Designing a minibinder against an MBL fold metallo-hydrolase

A leucine on one of the target's strands sits at the heart of this site, with other greasy side chains beside it and charged residues around the rim. The target is an MBL fold metallo-hydrolase, possibly one domain of a larger protein, and the binder is a helical miniprotein of 91 residues.

Target sequence: MEHGFGKLDKLKVFVLAEDSVLYNTPYLAQHGVSFFVQTYSGSERANVLVDVGQNTYALMHNMELMNIDSSTIDAIVLTHCHYDHTRGIAEVLRKIGKRDLPVIAHPDIFRLNLSNDPVLRHVGMTLEDSREKIEESGGRLILARDPLMVFPGLITTGEVRRQTDFEGRGYRLFTVTDNGGVVEDRMMDDISVVGITNSGIVILTGCSHAGIVNIIKHSAELAKEDRVLAVIGGFHLIDAPDERIEKTVRALSQMKIDRIYAGHCTGFKAQVELYREFGERFSPLHTGMSFEF

Starting binder: RRRRERERDEAFERLADALARRLYGGDRREAELEAAYFAYQMRFLYRNPEEVLSFLRSFFKRNGFDDARRIDRIERELAREYRRFFGDDDR

Computed backbone of the complex, before any changes:
């Protein structure tokens, strides 16, 4: 038995953070991702912040330049635990100035997440943005493995089903089990945001550690809609072997995707292959871009 | 209007707490997570009782809860709270 997620009349997306900026603009880039999303469904409106980058000054600077009043934010979605998506959320919540603001994420988002390249370091959420600090700063954590309706027509994917045999692993990331064992971190906390319109879906992804092909398939199944108006975000192909890039681009070419805006962790080689395949349907992602659907 | 929405949200939080206590027993943290998820989703589903029931049944199924007596009891409590705040004059 399935319940409906509703549909949007209109969706606006503003890129607040990405590793680059639109040429000849006063925006500040950062290593990180953040989207500001405005949804419209009938007379209902909602403003959602998806990720917060890692530098609150740059984030707020760009909001101001785009005439975005942070006090109008109704919810925050964190796509996964990495610092370049989550660092500063407690400060962002304080600047928003609301009480009990929904902060939506996967339940595992606070885990120890370790990179070993070449030294072992934690790259997940730090004590500055702990569960306690988020709650003290006005956030109300809504942690779910399941798809979640953020607002009618705007959903999280929940935990993404891993359908392909070439995605969702091999990132050289590790976590610690309850027994103290060190194991591969499959990034099961990686979720994406889907806008559901009458014309198709819009997919916002942070880094696609679940795999961009897995994310699109899972999103299409949830929305019962194969047409993808846009896929926007990071595809995490920067360290991928050529075979994975090739399989990814081939799989994407067989889907009904109107536009691809890829940046951040996608990597230059993957962007070249996406441009070769999609031509004008592909664009690099830049801070300062905005979209309407 | 605003007072009614606050009372509705508080009622759903109480229902979520009651549900969590019945489903998760001694695992307080898991119960709190599921209560928060349930309460947040109810904000968008409250006007359609069949969608509320469908959501609840899907939730039980995904979490492996198949005790029919317990499920029936929870559904009756939900229906009672639903009537308390929405009554027959809600459509």
């Amino acid at each position: 038995m399935e319940h409906g997620f509703g549909k949007l009349d209109k969706l606006k997306v503003f890129v607040l953070a990405e590793d680059s900026v639109l040429y000849n603009t006063p925006y500040l880039a950062q290593h990180g991702v953040s989207f500001f999303v405005q949804t419209y469904s009938g007379s209902e409106r909602a403003n959602v912040l998806v990720d917060v980058g890692q530098n609150t000054y740059a984030l707020m600077h760009n909001m101001e330049l785009m005439n975005i009043d942070s006090s109008t934010i109704d919810a925050i979605v964190l796509t996964h635990c990495h610092y370049d998506h989550t660092r500063g959320i407690a400060e962002v919540l304080r600047k928003i100035g609301k009480r009990d603001l929904p902060v939506i994420a996967h339940p595992d988002i606070f885990r120890l997440n370790l990179s070993n390249d070449p030294v072992l370091r934690h790259v997940g959420m730090t004590l500055e943005d702990s569960r306690e600090k988020i709650e003290e700063s006005g956030g109300r954590l809504i942690l779910a493995r399941d798809p979640l309706m953020v607002f009618p027509g705007l959903i999280t994917t929940g935990e993404v089903r891993r359908q392909t045999d070439f995605e969702g692993r091999g990132y050289r990331l590790f976590t610690v089990t309850d027994n103290g064992g060190v194991v591969e971190d499959r990034m099961m906390d990686d979720i994406s945001v889907v806008g559901i319109t009458n014309s198709g879906i819009v997919i916002l992804t942070g880094c696609s550690h679940a795999g961009i092909v897995n994310i699109i398939k899972h999103s299409a199944e949830l929305a019962k809609e194969d047409r993808v108006l846009a896929v926007i975000g990071g595809f995490h192909l920067i360290d991928a072997p050529d075979e994975r890039i090739e399989k990814t681009v081939r799989a994407l070419s067989q889907m009904k995707i109107d536009r691809i805006y890829a940046g951040h962790c996608t990597g230059f080689k993957a962007q070249v292959e996406l441009y070769r395949e999609f031509g004008e349907r592909f664009s690099p992602l830049h801070t300062g871009m905005s979209f309407e659907f | 209007r605003r007072r009614r929405e606050r009372e509705r949200d508080e009622a759903f939080e109480r229902l979520a707490d009651a549900l969590a206590r019945r489903l998760y027993g001694g695992d307080r943290r898991e119960a709190e997570l599921e209560a928060a998820y349930f309460a947040y989703q109810m904000r968008f589903l409250y006007r359609n009782p069949e969608e509320v029931l469908s959501f609840l049944r899907s939730f039980f199924k995904r979490n492996g809860f198949d005790d029919a007596r317990r499920i029936d009891r929870i559904e009756r409590e939900l229906a009672r709270e639903y009537r308390r705040f929405f009554g027959d004059d809600d459509r």

Every structure here is a prediction, and every reported effect comes from computing on it, with nothing measured. The binder's second helix lies across the site, with its first and third helices reaching the edges. Each design makes substitutions in the current lead, which is the best binder so far.

Design 1. When it comes to Gln41 to Ala with Arg62 to Asn, predicted binding gets worse. The binder's Gln41 rests against the target's Leu148 and Met149 and hydrogen bonds to the Met149 backbone, while its Arg62 forms a salt bridge with the target's Asp146. Alanine has no amide and asparagine no charge, so either loss could explain why the variant has no reliable placement.

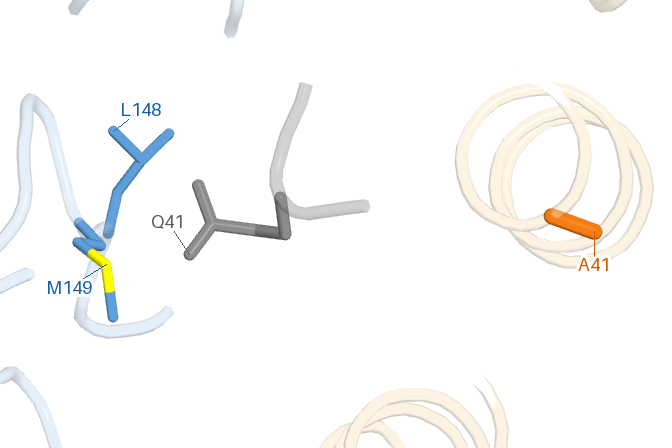
Gln41 to Ala, overlaid on the earlier pose near the target's Leu148 and Met149, with the old side chain gray, the new one orange and target residues blue. Dashes in these pictures mark polar contacts in a single prediction; the text goes by what most predictions agree on, which may be fewer bonds.

Design 2. Computationally, the binder carrying Glu7 to Ala and Tyr40 to Phe compares unfavorably with the current lead. Glu7, on the first helix, has no lasting contact. Tyr40 nestles among the target's Pro102, Ile104, Ile142, Leu148 and Val150, and hydrogen bonds to the Val150 backbone. Phenylalanine keeps the ring and drops the hydroxyl, but the variant's position is too uncertain to show whether that matters.

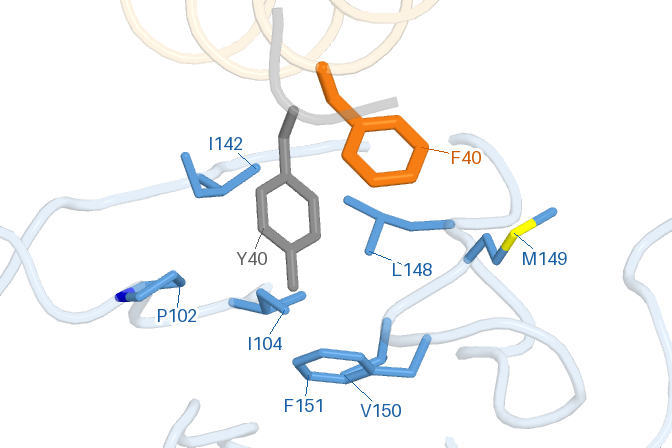
Tyr40 to Phe, overlaid on the earlier pose among target residues including Ile104, Leu148 and Val150.

Design 3. The way I read the prediction, Glu10 to Leu with Tyr40 to Phe is a loss for binding. Glu10 is another first-helix residue without a regular partner on the target, and again no dependable pose emerges. The shared phenylalanine is a suspect, but both designs also remove an acid from the first helix, so the cause stays open.

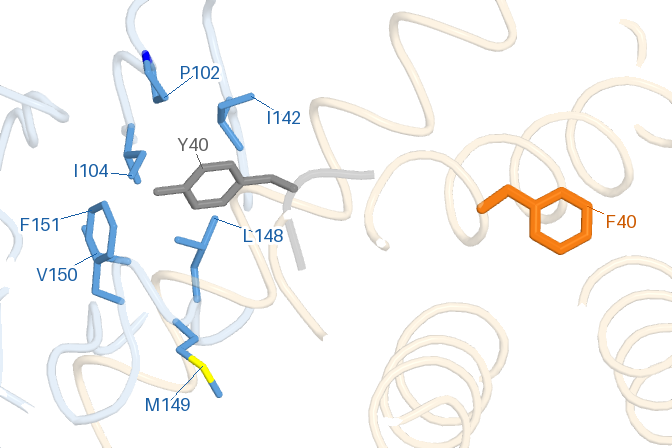
Tyr40 to Phe, overlaid on the earlier pose beside the target's Pro102, Ile142 and Val150.

Design 4. Predicted binding after Leu33 to Phe and Phe44 to Ile is reduced. On the second helix, Leu33 meets the target's Leu143, and Phe44 covers its Met149, Val150, Phe151 and Pro152. Both positions stay hydrophobic, yet the binder no longer settles convincingly. Shape may be the issue, since one side chain grows and the other trades a flat ring for a short branch.

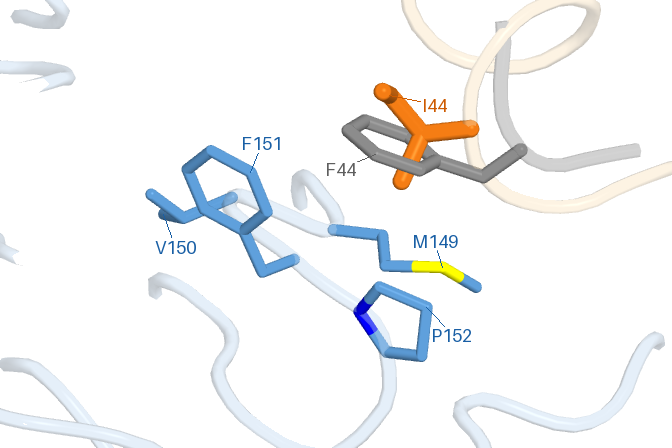
Phe44 to Ile, overlaid on the earlier pose against the target's Met149 through Pro152.

Design 5. Predicted affinity after Glu34 to Gln and Leu53 to Ala stands far above that of the current lead. Neither position, on the second and third helices respectively, holds a contact before or after. Elsewhere, the binder's Glu30 gains a salt bridge with the target's Arg145, its Leu33 reaches the target's Pro107, and its Ser58 hydrogen bonds to the backbone of the target's His3. The pair may let the helices seat better, though I cannot credit either alone. Both carry forward in the new lead.

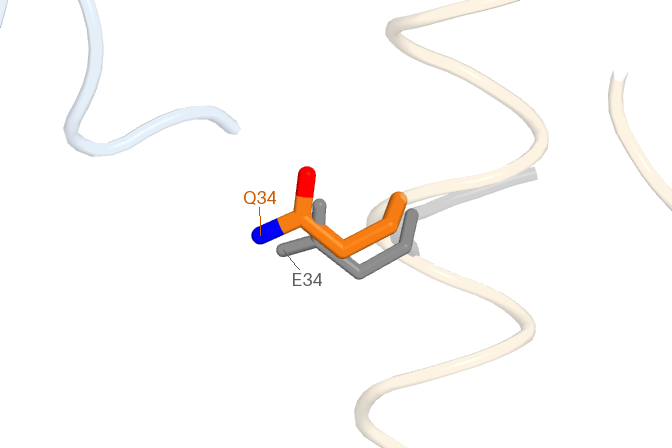
Glu34 to Gln, with no target residue close enough to draw.

Design 6. With Leu33 to Phe and Arg43 to Asn, modelled binding gets much worse. Phe33 touches the target's Pro107 and Leu143 just as the leucine does, and neither residue at binder position 43 engages the target consistently. The contacts do not explain the drop. The ring may fit poorly, or asparagine, a weak helix former, may unsettle the second helix.

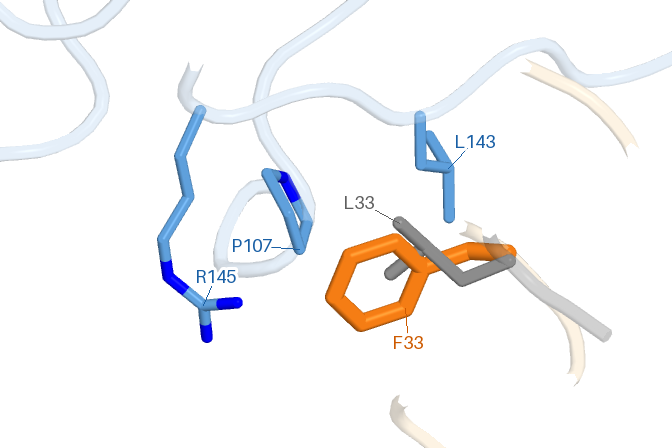
Leu33 to Phe beside the target's Pro107, Leu143 and Arg145.

Design 7. The binder carrying Phe59 to Gln and Leu78 to Ala computes as far weaker than the current lead. Phe59, on the third helix, leans against the target's Asp146, while Leu78, on the fourth, has no stable contact. The variant cannot be placed with confidence. Removing two large hydrophobic side chains could loosen the binder's own fold as well as its interface.

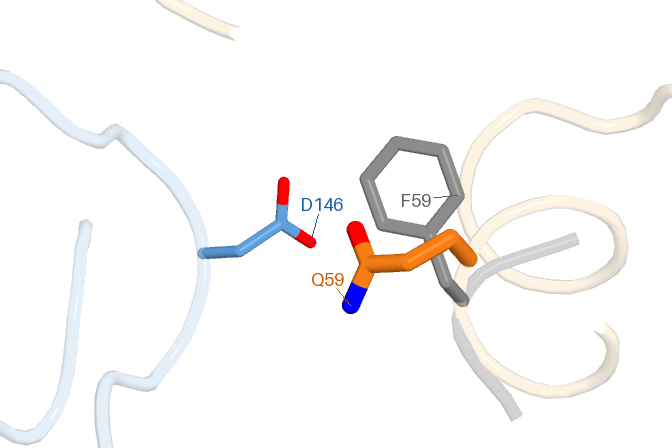
Phe59 to Gln, overlaid on the earlier pose next to the target's Asp146.

Design 8. As I see it, Ala36 to Glu with Arg47 to Lys is a predicted loss for binding. Ala36 only grazes the target's Leu141 and Ile142, whereas Glu36 forms a salt bridge with its Arg140. Binder position 47, in a loop, stays unengaged, and the binder's Ser54 gains a hydrogen bond to the backbone of the target's Glu2. New polar contacts need not pay off, and stripping water from a charge beside hydrophobic residues may cost more than it returns.

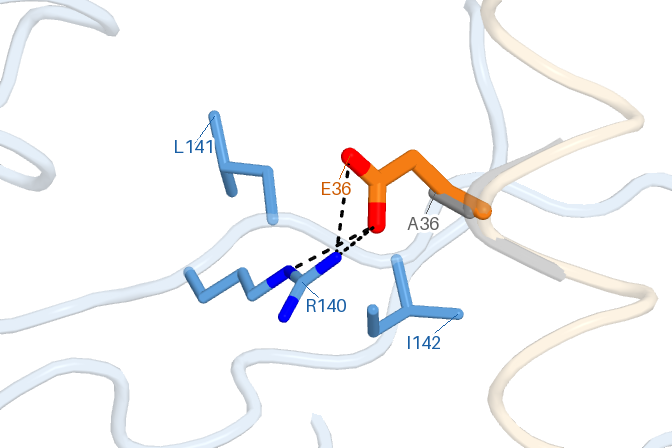
Ala36 to Glu near the target's Arg140, Leu141 and Ile142.

Design 9. Expected binding after Glu30 to His and Ser54 to Phe is sharply reduced, with no trustworthy pose. Histidine gives up the negative charge that pairs the binder's Glu30 with the target's Arg145. Ser54 just brushes the target's Met1, Glu2 and His3, where a bulky ring might crowd the chain's end. Either could be responsible.

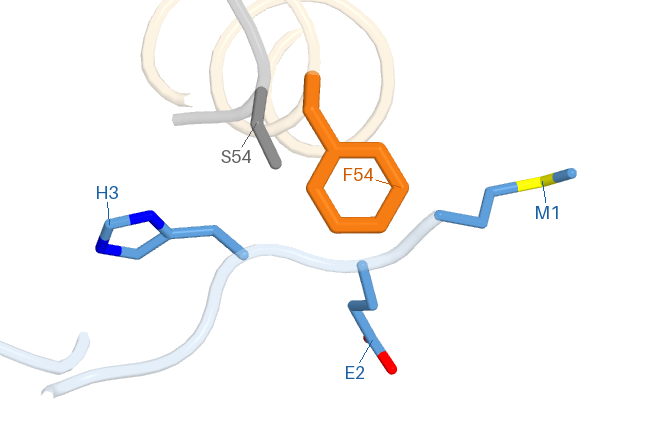
Ser54 to Phe, overlaid on the earlier pose by the target's Met1, Glu2 and His3.

Design 10. Computed affinity after Tyr37 to Phe and Tyr40 to Phe falls far below that of the current lead. Tyr37 lies against the target's Ala144, Asp146 and Leu148 and hydrogen bonds to the Pro147 backbone. With both hydroxyls gone, neither ring can bond to the target's main chain. That may be why the placement becomes uncertain, though the two need not matter equally.

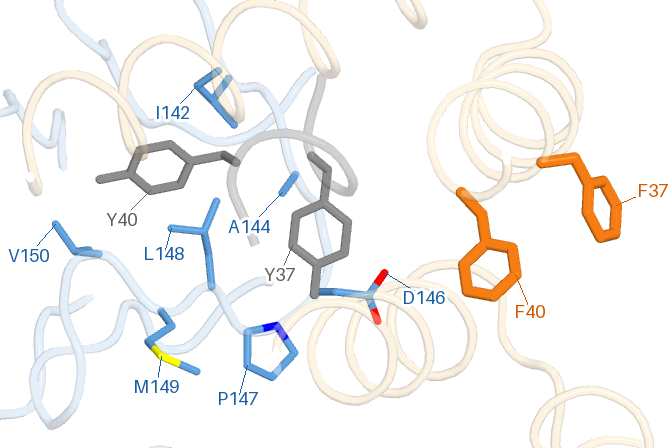
Tyr37 to Phe and Tyr40 to Phe, overlaid on the earlier pose along target residues including Pro147, Leu148 and Val150.

Design 11. When it comes to Arg29 to Tyr with Tyr37 to Leu, predicted binding gets much worse. The binder's Arg29 sits near the target's Arg131, so replacing it should ease a repulsion. Leucine, however, has neither the ring nor the hydroxyl of Tyr37, and the binder finds no clear seat. Together with design 10, this suggests that Tyr37 matters, although it is never changed alone.

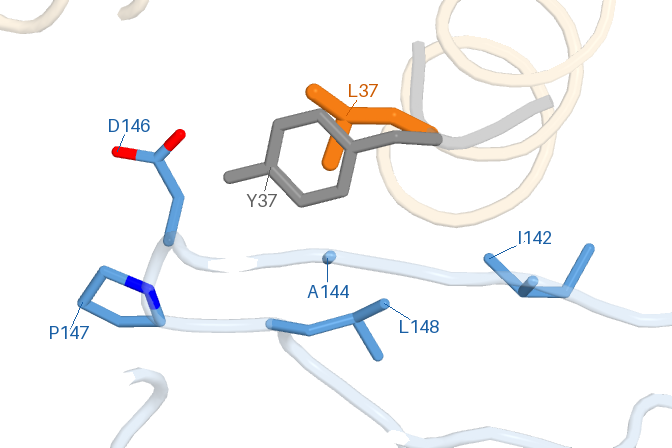
Tyr37 to Leu, overlaid on the earlier pose near the target's Ala144, Asp146, Pro147 and Leu148.

Design 12. Computationally, Phe44 to Met with Phe59 to Tyr compares unfavorably with the current lead. Met44 only skims the target's Met149, Val150 and Phe151 and misses Pro152, while Tyr59 keeps the contact with the target's Asp146. The binder's Arg47 gains a salt bridge with the target's Glu44, and its Arg29 no longer sits near the target's Arg131. I suspect that thinner packing at binder position 44 outweighs these electrostatic gains.

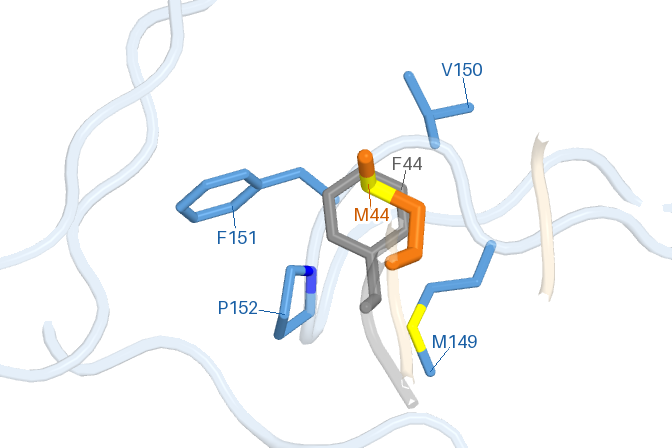
Phe44 to Met facing the target's Met149, Val150, Phe151 and Pro152.

Design 13. To my eye, Gln41 to Lys with Arg47 to Phe is a large predicted loss, and it leaves the pose unresolved. Lysine replaces the neutral amide that bonds to the target's Met149 backbone, bringing a charge up to a hydrophobic strand. That reading fits design 1, but putting a greasy ring in the binder's loop at position 47 could also contribute.

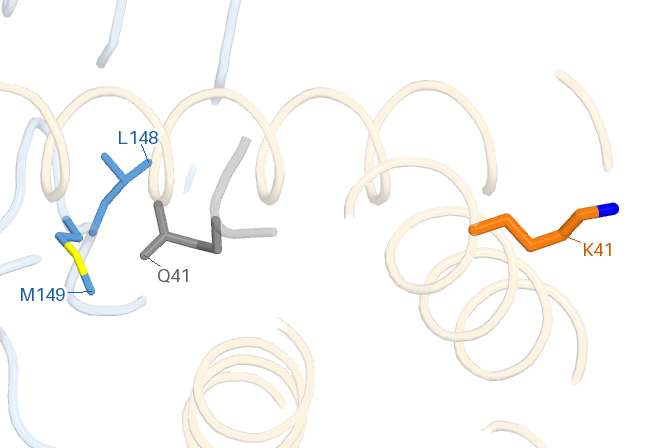
Gln41 to Lys, overlaid on the earlier pose beside the target's Leu148 and Met149.

Design 14. Predicted binding after Arg14 to Phe and Ala18 to Leu is improved. Neither first-helix position has a persistent target contact before or after, so the contacts offer no explanation. The two sit about a turn apart, where larger hydrophobic side chains might firm up the binder's own packing. Both carry forward, and this becomes the current lead.

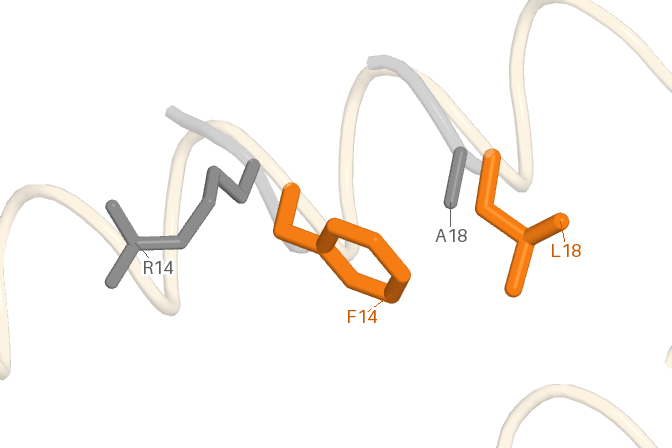
Arg14 to Phe and Ala18 to Leu, with no target residue near enough to draw.

Design 15. Modelled affinity after Tyr40 to Phe and Lys61 to Glu stands about level with that of the current lead, which stays in place. Phe40 still fits among the target's Pro102, Ile104, Ile142 and Leu148, but loses both the packing and the hydrogen bond with Val150. Binder position 61 loses a faint touch on the target's Glu2. The hydroxyl looks dispensable in this background, so its removal may not be the whole story in designs 2, 3 and 10.

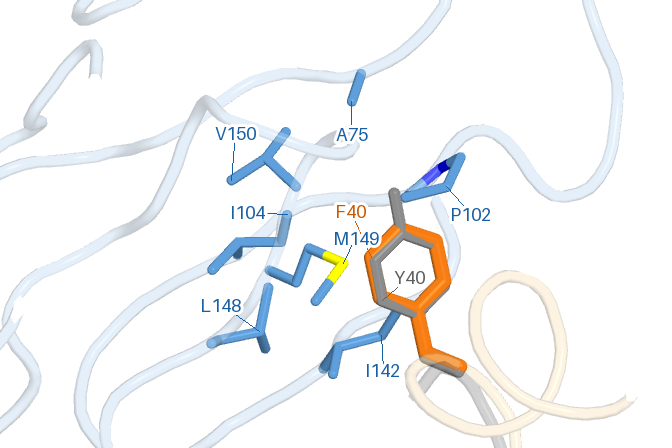
Tyr40 to Phe among target residues including Pro102, Ile104, Ile142 and Leu148.

Design 16. With Leu33 to Glu and Phe59 to Gln, predicted binding gets much worse. Glu33 gains a salt bridge with the target's Arg131 and still meets Leu143, but leaves Pro107. Gln59 hardly reaches the target's Asp146. The binder also loses its Glu30 salt bridge to Arg145, its Ser58 bond to His3 and its Arg62 contact with Pro147. Trading two hydrophobic side chains for polar ones seems to loosen the fit widely.

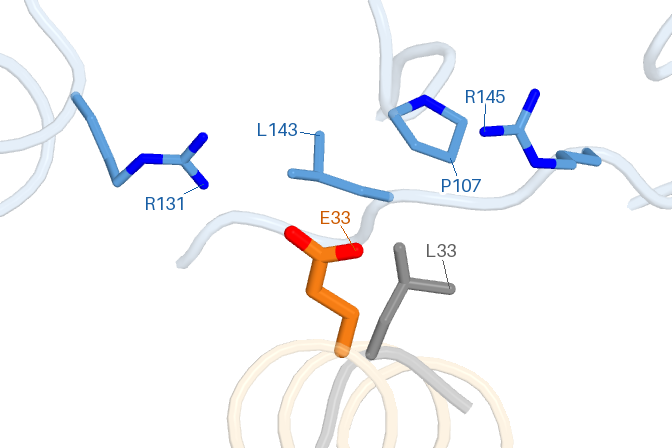
Leu33 to Glu near the target's Pro107, Arg131, Leu143 and Arg145.

The best binder overall is design 14, which carries Arg14 to Phe, Ala18 to Leu, Glu34 to Gln and Leu53 to Ala. It has a confidently modelled interface and is predicted to bind far better than the start.

Final binder: RRRRERERDEAFEFLADLLARRLYGGDRREAELQAAYFAYQMRFLYRNPEEVASFLRSFFKRNGFDDARRIDRIERELAREYRRFFGDDDR

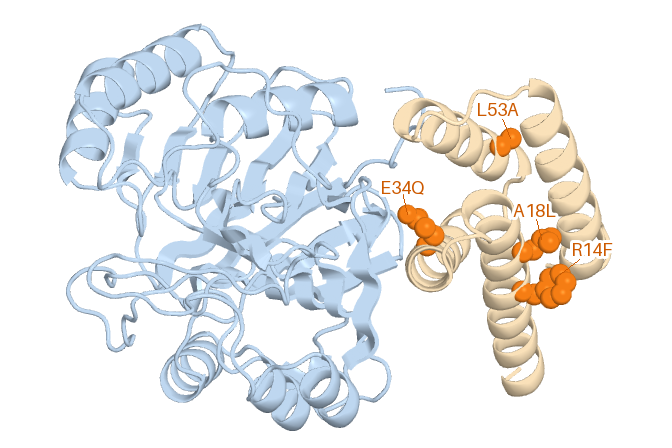
The final complex, with the target pale blue, the binder pale orange and side chains that differ from the start as orange spheres.

So what does this target want? The predictions favor a helix that lays hydrophobic side chains across the patch around the target's Leu148 and hydrogen bonds to the nearby backbone. On the binder, that means leucine at 33, tyrosine at 37, an aromatic ring at 40, glutamine at 41 and phenylalanine at 44. At the rim, the favored design pairs its Glu13 and Glu30 with the target's Arg140 and Arg145. Its Phe59, Arg62 and Asn63 gather around the target's Asp146, and its Phe55 and Ser58 meet the target's His3.

Because substitutions come in pairs, these preferences are inferences. The predictions argue against giving up the rings at binder positions 37, 44 and 59, replacing the amide at 41, or chasing salt bridges with acids at 33 and 36. They favor keeping the contact face intact and exploring the positions behind it, since both predicted gains come from residues with no steady hold on the target.